# Nanobody substitutions against an acylphosphatase

The target was an acylphosphatase from Candidatus Kaiserbacteria.

Target sequence: MLTELHAVISGKVQGVGYRDFVRANAEELGLKGWVKNKSDDTVEILAQGYPEKLRAFSELLQEGSVLAKVSGVATEFRTPKILYDDFSVKA

Starting nanobody, numbered sequentially along the chain: EVQLVESGGGLVEAGGSLRLSCVASGLTLGSNAIAWFRQVPGQEREFVSHISGYLGITYYADSVKGRFTISRDNAKNAMYLQMNELKPDDTAVYYCAAKEVRRTPGGYYDSKVFWGQGTQVTVSS

In silico complex, binder last:
């Protein structure tokens, strides 16, 4: 069943290549959605795919890019209401 | 003690190839995120390529995509960077890096990045 993951990533996660890391891993896993920096210094992600792929993606979000220091990953799984056709980095 | 040792740098003409190696001790590369960075004197280190620890997913800076290939040999606890179609702009000191992520009992995540000594790559025109 197609599922949607919403995640908010805390830590030193902006300015360290984290969004590009997220896009590359999402693309490899066949996930659709987006990633963006938030004004509170967190990174927000919305990803759509099968639960197995989203579970793998969650492990990658915790790992982070080499220079990132991930201190927390808050996740919620939902039923998609809007389907995305790519994975994009939002400004 | 964690140690990363790069090798394989040198002088090469534009269009040529080099293969960099990074051998680790004190840290298992196959379970950690690993990456190559490069640095030109007076500039910040620039990201080159990455292998995720989980699932081994690779990705590259746009400037090297299609020309460089990162790989890992878990039996040798080594990481490689195959550099093809080299350009003068690729001239830099190349560093391997590994990130160890530890989960604490309190739910905090902590990480430490280890760097090699660097290996010089010089591409002449």
């Amino acid at each position: 069943m197609l599922t949607e993951l919403h995640a908010v990533i805390s830590g030193k996660v902006q300015g360290v290549g984290y969004r590009d890391f997220v896009r590359a891993n999402a693309e490899e896993l066949g996930l659709k959605g987006w990633v963006k920096n938030k004004s509170d210094d967190t990174v927000e992600i919305l990803a759509q795919g099968y639960p197995e792929k989203l579970r793998a993606f969650s492990e990658l979000l915790q790992e982070g890019s080499v220079l990132a220091k991930v201190s927390g990953v808050a996740t919620e799984f939902r039923t998609p209401k809007i389907l995305y056709d790519d994975f994009s980095v939002k400004a | 003690e964690v140690q990363l040792v790069e090798s394989g740098g040198g002088l090469v003409e534009a269009g040529g190839s080099l293969r960099l190696s990074c051998v680790a001790s004190g840290l298992t590369l196959g379970s950690n995120a690993i990456a190559w960075f490069r640095q030109v004197p007076g500039q910040e280190r620039e990201f080159v390529s990455h292998i995720s620890g989980y699932l081994g997913i690779t990705y590259y800076a746009d400037s090297v995509k299609g020309r460089f290939t990162i790989s890992r040999d878990n039996a040798k606890n080594a990481m490689y960077l195959q550099m093809n179609e080299l350009k003068p702009d690729d001239t830099a000191v190349y560093y391997c890096a590994a990130k160890e992520v530890r989960r604490t009992p309190g739910g905090y995540y902590d990480s430490k990045v280890f760097w090699g000594q660097g290996t010089q790559v010089t591409v002449s025109s």

Nothing was tested at the bench; all structures and binding effects are model predictions.

## Tyr54Trp + Ile57Lys

The thing to know about Tyr54Trp + Ile57Lys is that it greatly weakened the predicted interaction. In the starting design, the initial lead, CDR2's Tyr54 lay against target Ala56, Glu59 and Leu60, while Ile57 touched target Asn25 and Glu28. The variant had no reliable pose. A bulkier ring or a lost branched side chain could have spoiled the fit.

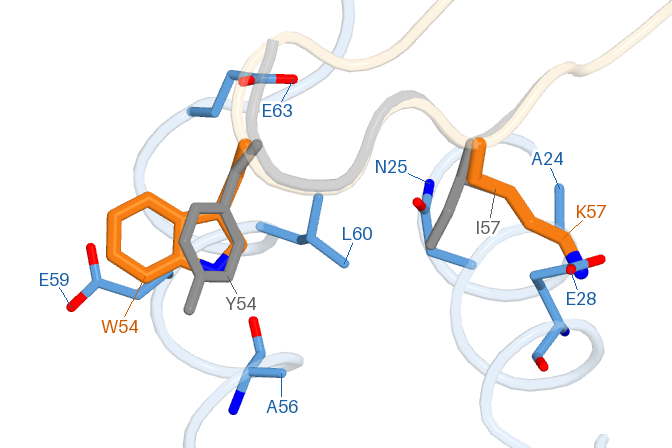
Tyr54Trp + Ile57Lys overlaid on the earlier pose near target Asn25, Glu28, Glu59 and Leu60, with old side chains gray, new ones orange and target residues blue. Only one of the repeated predictions is pictured each time, with dashes for its possible hydrogen bonds; the discussion ignores those that don't recur across predictions.

## Ala35Ile + Ile57Gln

Ala35Ile + Ile57Gln left the nanobody a much weaker predicted binder, with no dependable placement. Ala35 in CDR1 had met target Val66, where isoleucine may have been too large. Glutamine also made position 57 polar.

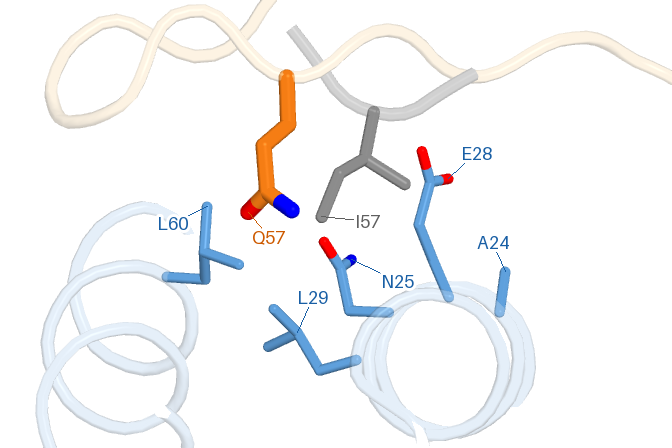
Ile57Gln near target Asn25 and Glu28.

## His50Phe + Ile57Lys

With His50Phe + Ile57Lys introduced, predicted affinity fell steeply and the pose became uncertain. His50 in CDR2 had rested on target Phe21 and Ser65, and phenylalanine lacks its polar nitrogens. Lys57 might have paired with target Glu28, but neither design containing it showed a benefit.

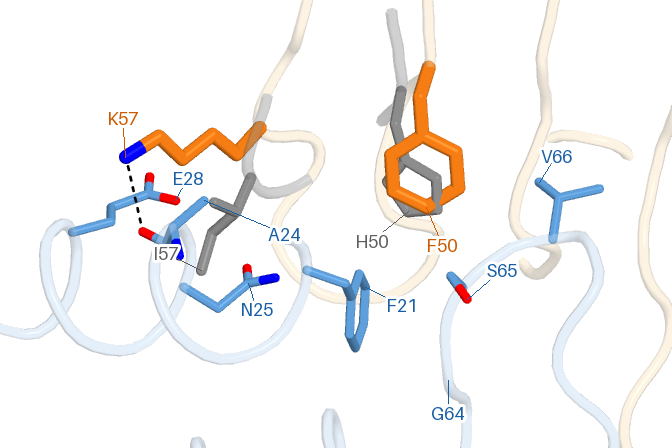
His50Phe + Ile57Lys near target Phe21, Glu28 and Ser65.

## Ala33Pro + Ser52Val

The sequence containing Ala33Pro + Ser52Val bound far more loosely in the model, without a settled pose. Ala33 in CDR1 had contacted target Glu63, and Ser52 in CDR2 had grazed target Phe21, Asn25, Leu60 and Glu63. Proline's rigidity or valine's extra bulk could have been responsible.

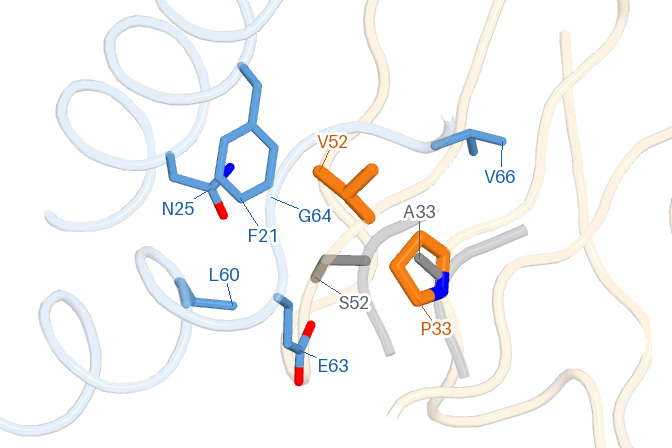
Ala33Pro + Ser52Val near target Phe21, Leu60 and Glu63.

## Ala33Glu + Val113Ser

With Ala33Glu + Val113Ser made, binding was expected to be much poorer. No trustworthy complex emerged. Glu33 would have put a negative charge beside target Glu63, while Ser113 in CDR3 gave up a hydrophobic partner for target Val66.

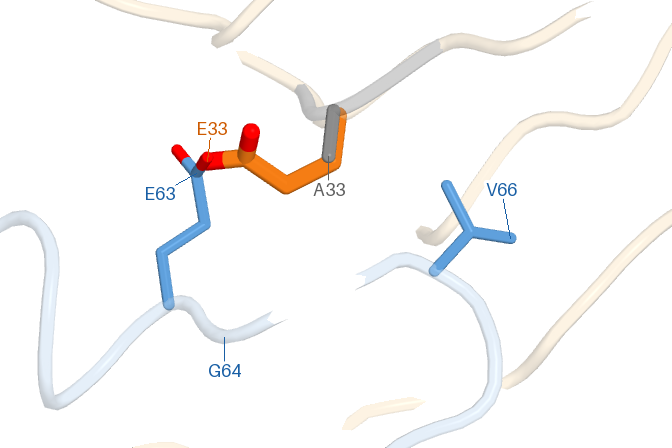
Ala33Glu overlaid on the earlier pose near target Glu63 and Val66.

## Ala35Pro + Leu55Phe

Ala35Pro + Leu55Phe severely weakened the modelled interaction, leaving the pose unresolved. Proline removes a backbone hydrogen-bond donor and may have distorted the strand facing target Val66. Leu55 in CDR2 had only brushed target Leu29, Ala56 and Leu60.

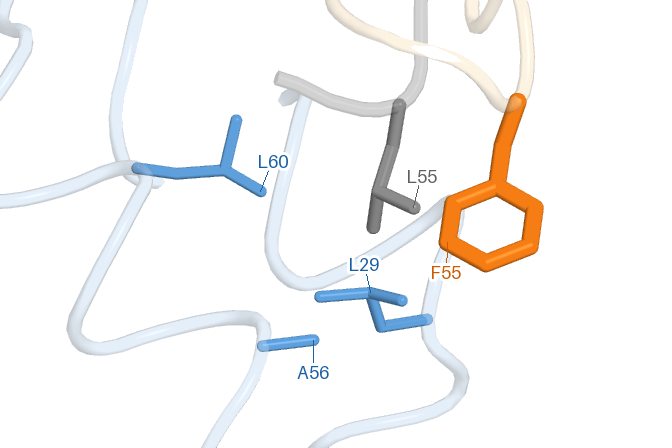
Leu55Phe overlaid on the earlier pose near target Leu29, Ala56 and Leu60.

## Ala35Tyr + Tyr109Ser

Ala35Tyr + Tyr109Ser produced a far weaker predicted binder that could not be placed reliably. Tyr35 probably crowded target Val66. In CDR3, Tyr109 had touched and hydrogen-bonded to target Gln62, which serine may have been too short to reach.

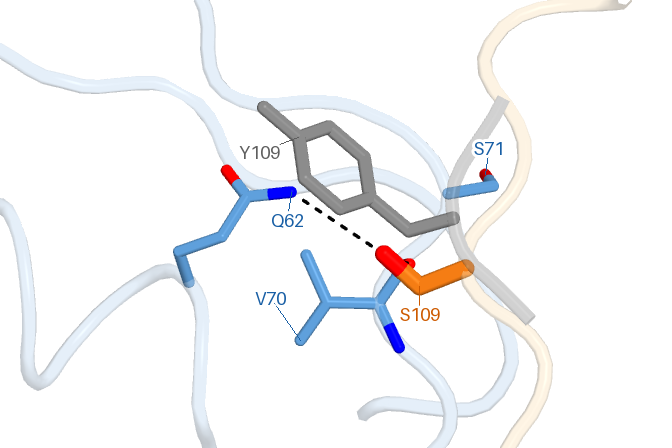
Tyr109Ser near target Gln62 and Val70.

## Gly53Ser + Tyr109Gln

With Gly53Ser + Tyr109Gln introduced, computed affinity fell. Ser53 in CDR2 kept glycine's backbone hydrogen bond to target Glu63 and added another. Gln109, however, lost tyrosine's hold on target Gln62 and only skimmed it, Val70 and Ser71. The extra bond evidently did not ensure a gain.

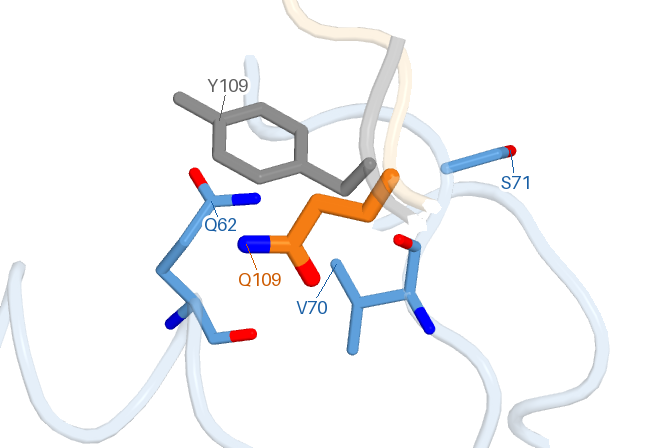
Tyr109Gln near target Gln62, Val70 and Ser71.

## Ala33Pro + Val101Ile

The sequence containing Ala33Pro + Val101Ile was predicted to bind more tightly and became the current lead. Pro33 kept the contact with target Glu63. In CDR3, the longer Ile101 settled against that glutamate, which valine had hardly reached, and binder His50 gained contact with target Val66. Proline was therefore tolerable here, casting suspicion on Ser52Val in the earlier pairing.

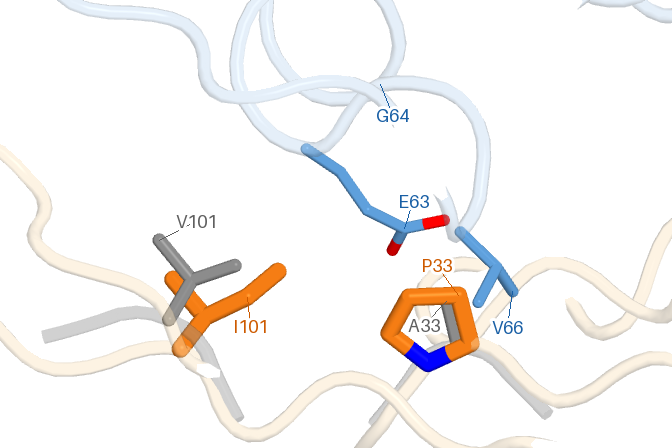
Ala33Pro + Val101Ile near target Glu63 and Val66.

## Ile57Asp + Ala97Ile

With Ile57Asp + Ala97Ile made, binding was likely to be far poorer than the current lead's, and no convincing pose was found. Asp57 may have repelled target Glu28. Ala97 in CDR3 had been at the edge of target Val66, perhaps with little room to grow.

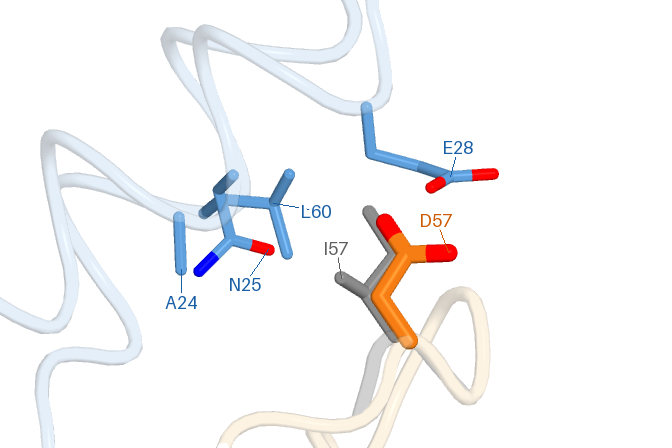
Ile57Asp overlaid on the earlier pose near target Asn25 and Glu28.

## Pro105Ser + Tyr109Gln

Pro105Ser + Tyr109Gln strengthened the predicted interaction and was carried forward as the current lead. Whereas Tyr109 had simply leaned on target Gln62, Gln109 hydrogen-bonded to its backbone and touched target Val70. Neither residue at CDR3 position 105 made steady contact, though serine may have loosened the loop. Gln109's earlier setback could have reflected Gly53Ser or the different background.

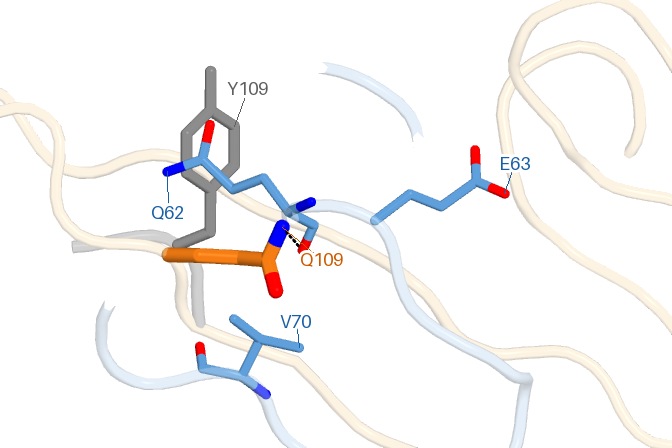
Tyr109Gln near target Gln62 and Val70.

## Pro33Tyr + Ala35Leu

Pro33Tyr + Ala35Leu left the nanobody a much weaker binder in the model, with no credible pose. Pro33 had nestled against target Glu63 and Val66, and Ala35 against Val66. Enlarging both probably overfilled this space.

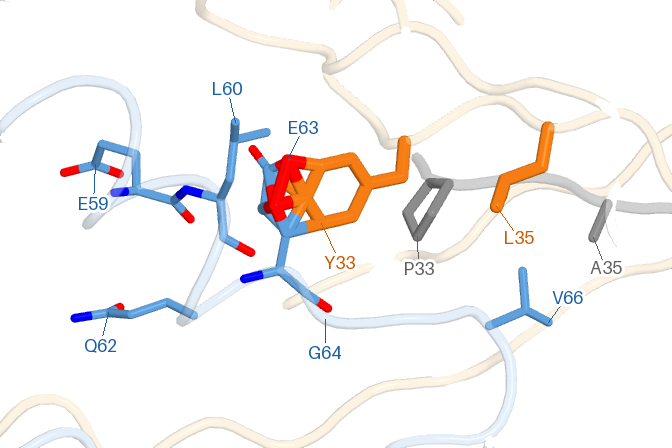
Pro33Tyr + Ala35Leu near target Glu63 and Val66.

## Tyr54Leu + Ile101Thr

With Tyr54Leu + Ile101Thr introduced, predicted affinity dropped sharply. Leu54 kept the backbone hydrogen bond to target Glu63 and the contacts with Glu59 and Leu60, but lost Ala56. Thr101 no longer held target Glu63. Binder Leu55 gained target Leu29 and Leu60, and binder Ile57 gained target Ala24, apparently without compensating.

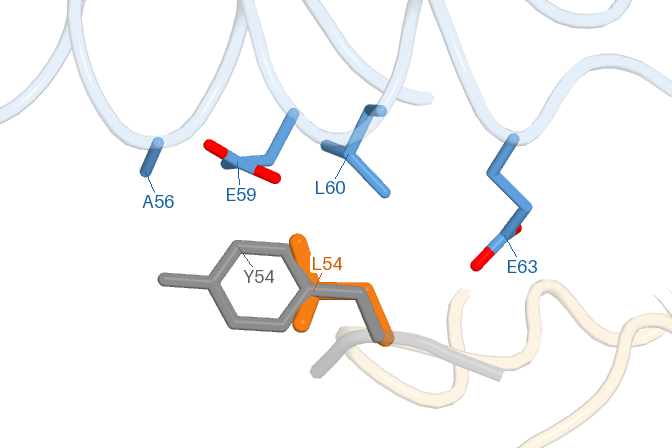
Tyr54Leu near target Ala56, Glu59, Leu60 and Glu63.

## Tyr54Asn + Arg103Thr

The sequence containing Tyr54Asn + Arg103Thr was modelled as binding far more loosely. Small, polar Asn54 retained only the backbone bond to target Glu63, and Thr103 in CDR3 lost arginine's contact with target Gln62. Binder His50 lost its contact with target Ser65 and its hydrogen bond to the Val66 backbone, although binder Leu55 reached target Leu60.

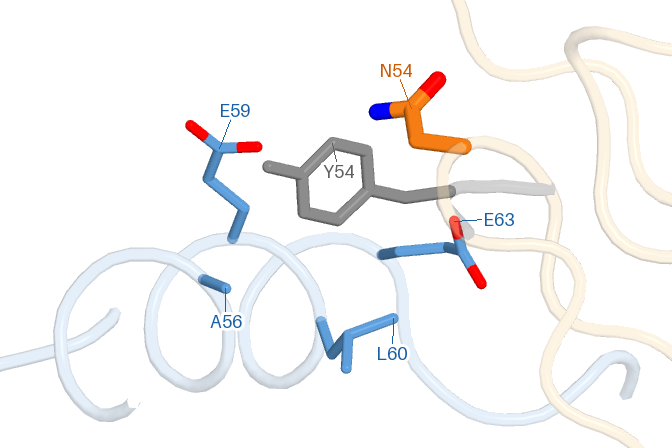
Tyr54Asn near target Ala56, Glu59, Leu60 and Glu63.

## Gly53Asp + Ser111Thr

With Gly53Asp + Ser111Thr made, binding was expected to be much poorer. Asp53 kept the backbone bond to target Glu63 but brought a like charge close to it, the likeliest cause. Thr111 in CDR3, like serine, only grazed target Ala68 and Lys69. Binder Pro33 lost target Val66, while binder His50 and Gln109 lost their hydrogen bonds to the target backbone.

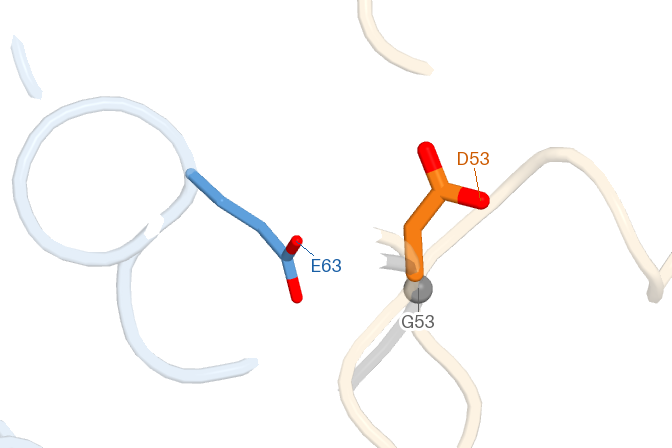
Gly53Asp beside target Glu63.

## Ile34Met + Tyr108Arg

Ile34Met + Tyr108Arg strengthened the computed interaction, making this design the current lead. The contacts did not explain the gain: CDR1 position 34 still scarcely touched target Val66, and CDR3 position 108 made no lasting target contact before or after.

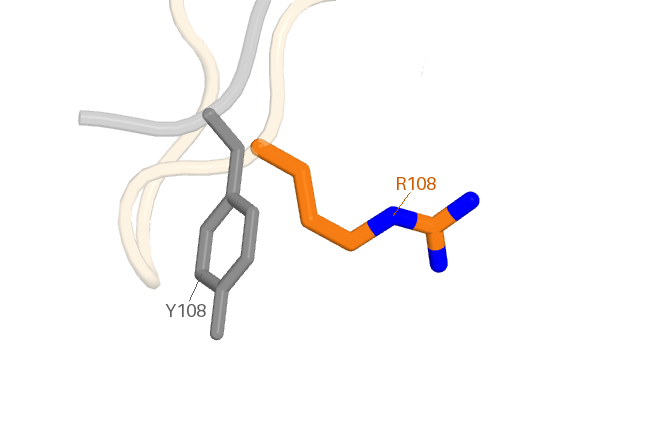
Tyr108Arg, with no target residue close enough to be drawn.

## Ser52Gly + Tyr54Phe

Ser52Gly + Tyr54Phe left the nanobody about as good a predicted binder, and the current lead was kept. Phe54 reproduced tyrosine's contacts with target Ala56, Glu59, Leu60 and Glu63, suggesting that the ring mattered more than the hydroxyl. Gly52 retained only a glancing contact with target Glu63, and binder Pro33 lost target Val66.

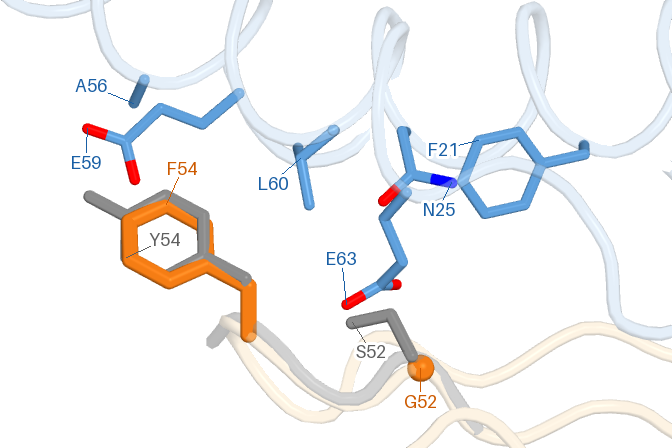
Ser52Gly + Tyr54Phe near target Ala56, Glu59, Leu60 and Glu63.

## The final design

The best design carried Ala33Pro + Ile34Met + Val101Ile + Pro105Ser + Tyr108Arg + Tyr109Gln. It was predicted to bind far better than the start, with a confidently modelled interface.

Final sequence: EVQLVESGGGLVEAGGSLRLSCVASGLTLGSNPMAWFRQVPGQEREFVSHISGYLGITYYADSVKGRFTISRDNAKNAMYLQMNELKPDDTAVYYCAAKEIRRTSGGRQDSKVFWGQGTQVTVSS

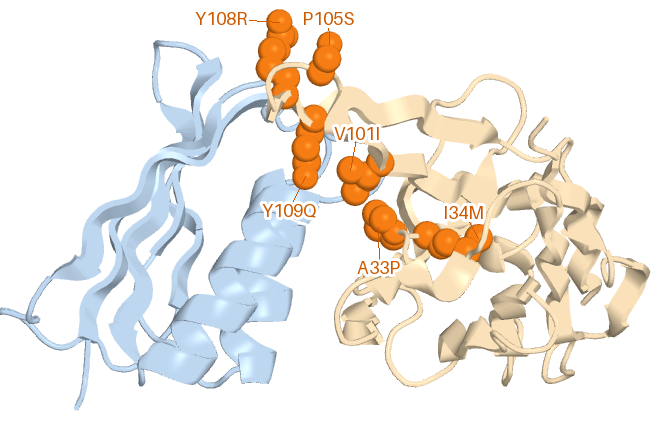
The final complex, with the target pale blue, the binder pale orange and side chains that differ from the start as orange spheres.

## What the predictions favor

Substitutions were always paired, so individual preferences remain inferences.

At the target loop bearing Val66 and Leu67, the predictions favored hydrophobic cover from binder Ala35, Phe37, Val113 and Trp115. Binder His50 and Lys99 supplied hydrogen bonds to the target backbone there, and binder Asp110 formed a salt bridge with target Lys69.

Around target Glu63, they favored compact Pro33, nonpolar Ile101 and backbone hydrogen bonds from Gly53 and Tyr54. Binder position 54 suited a single aromatic ring, tyrosine or phenylalanine, across target Ala56, Glu59 and Leu60. Binder Gln109 offered a polar partner for target Gln62, though its value appeared to depend on context. Binder Ile57 and Tyr59 covered the target helix from Asp20 to Glu28.

The predictions argued against acidic residues at binder positions 33 and 53, a large ring at 33, anything larger than alanine at 35, and polar or charged replacements for Ile57. Tryptophan, leucine and asparagine at 54 also appeared only in much weaker predicted binders.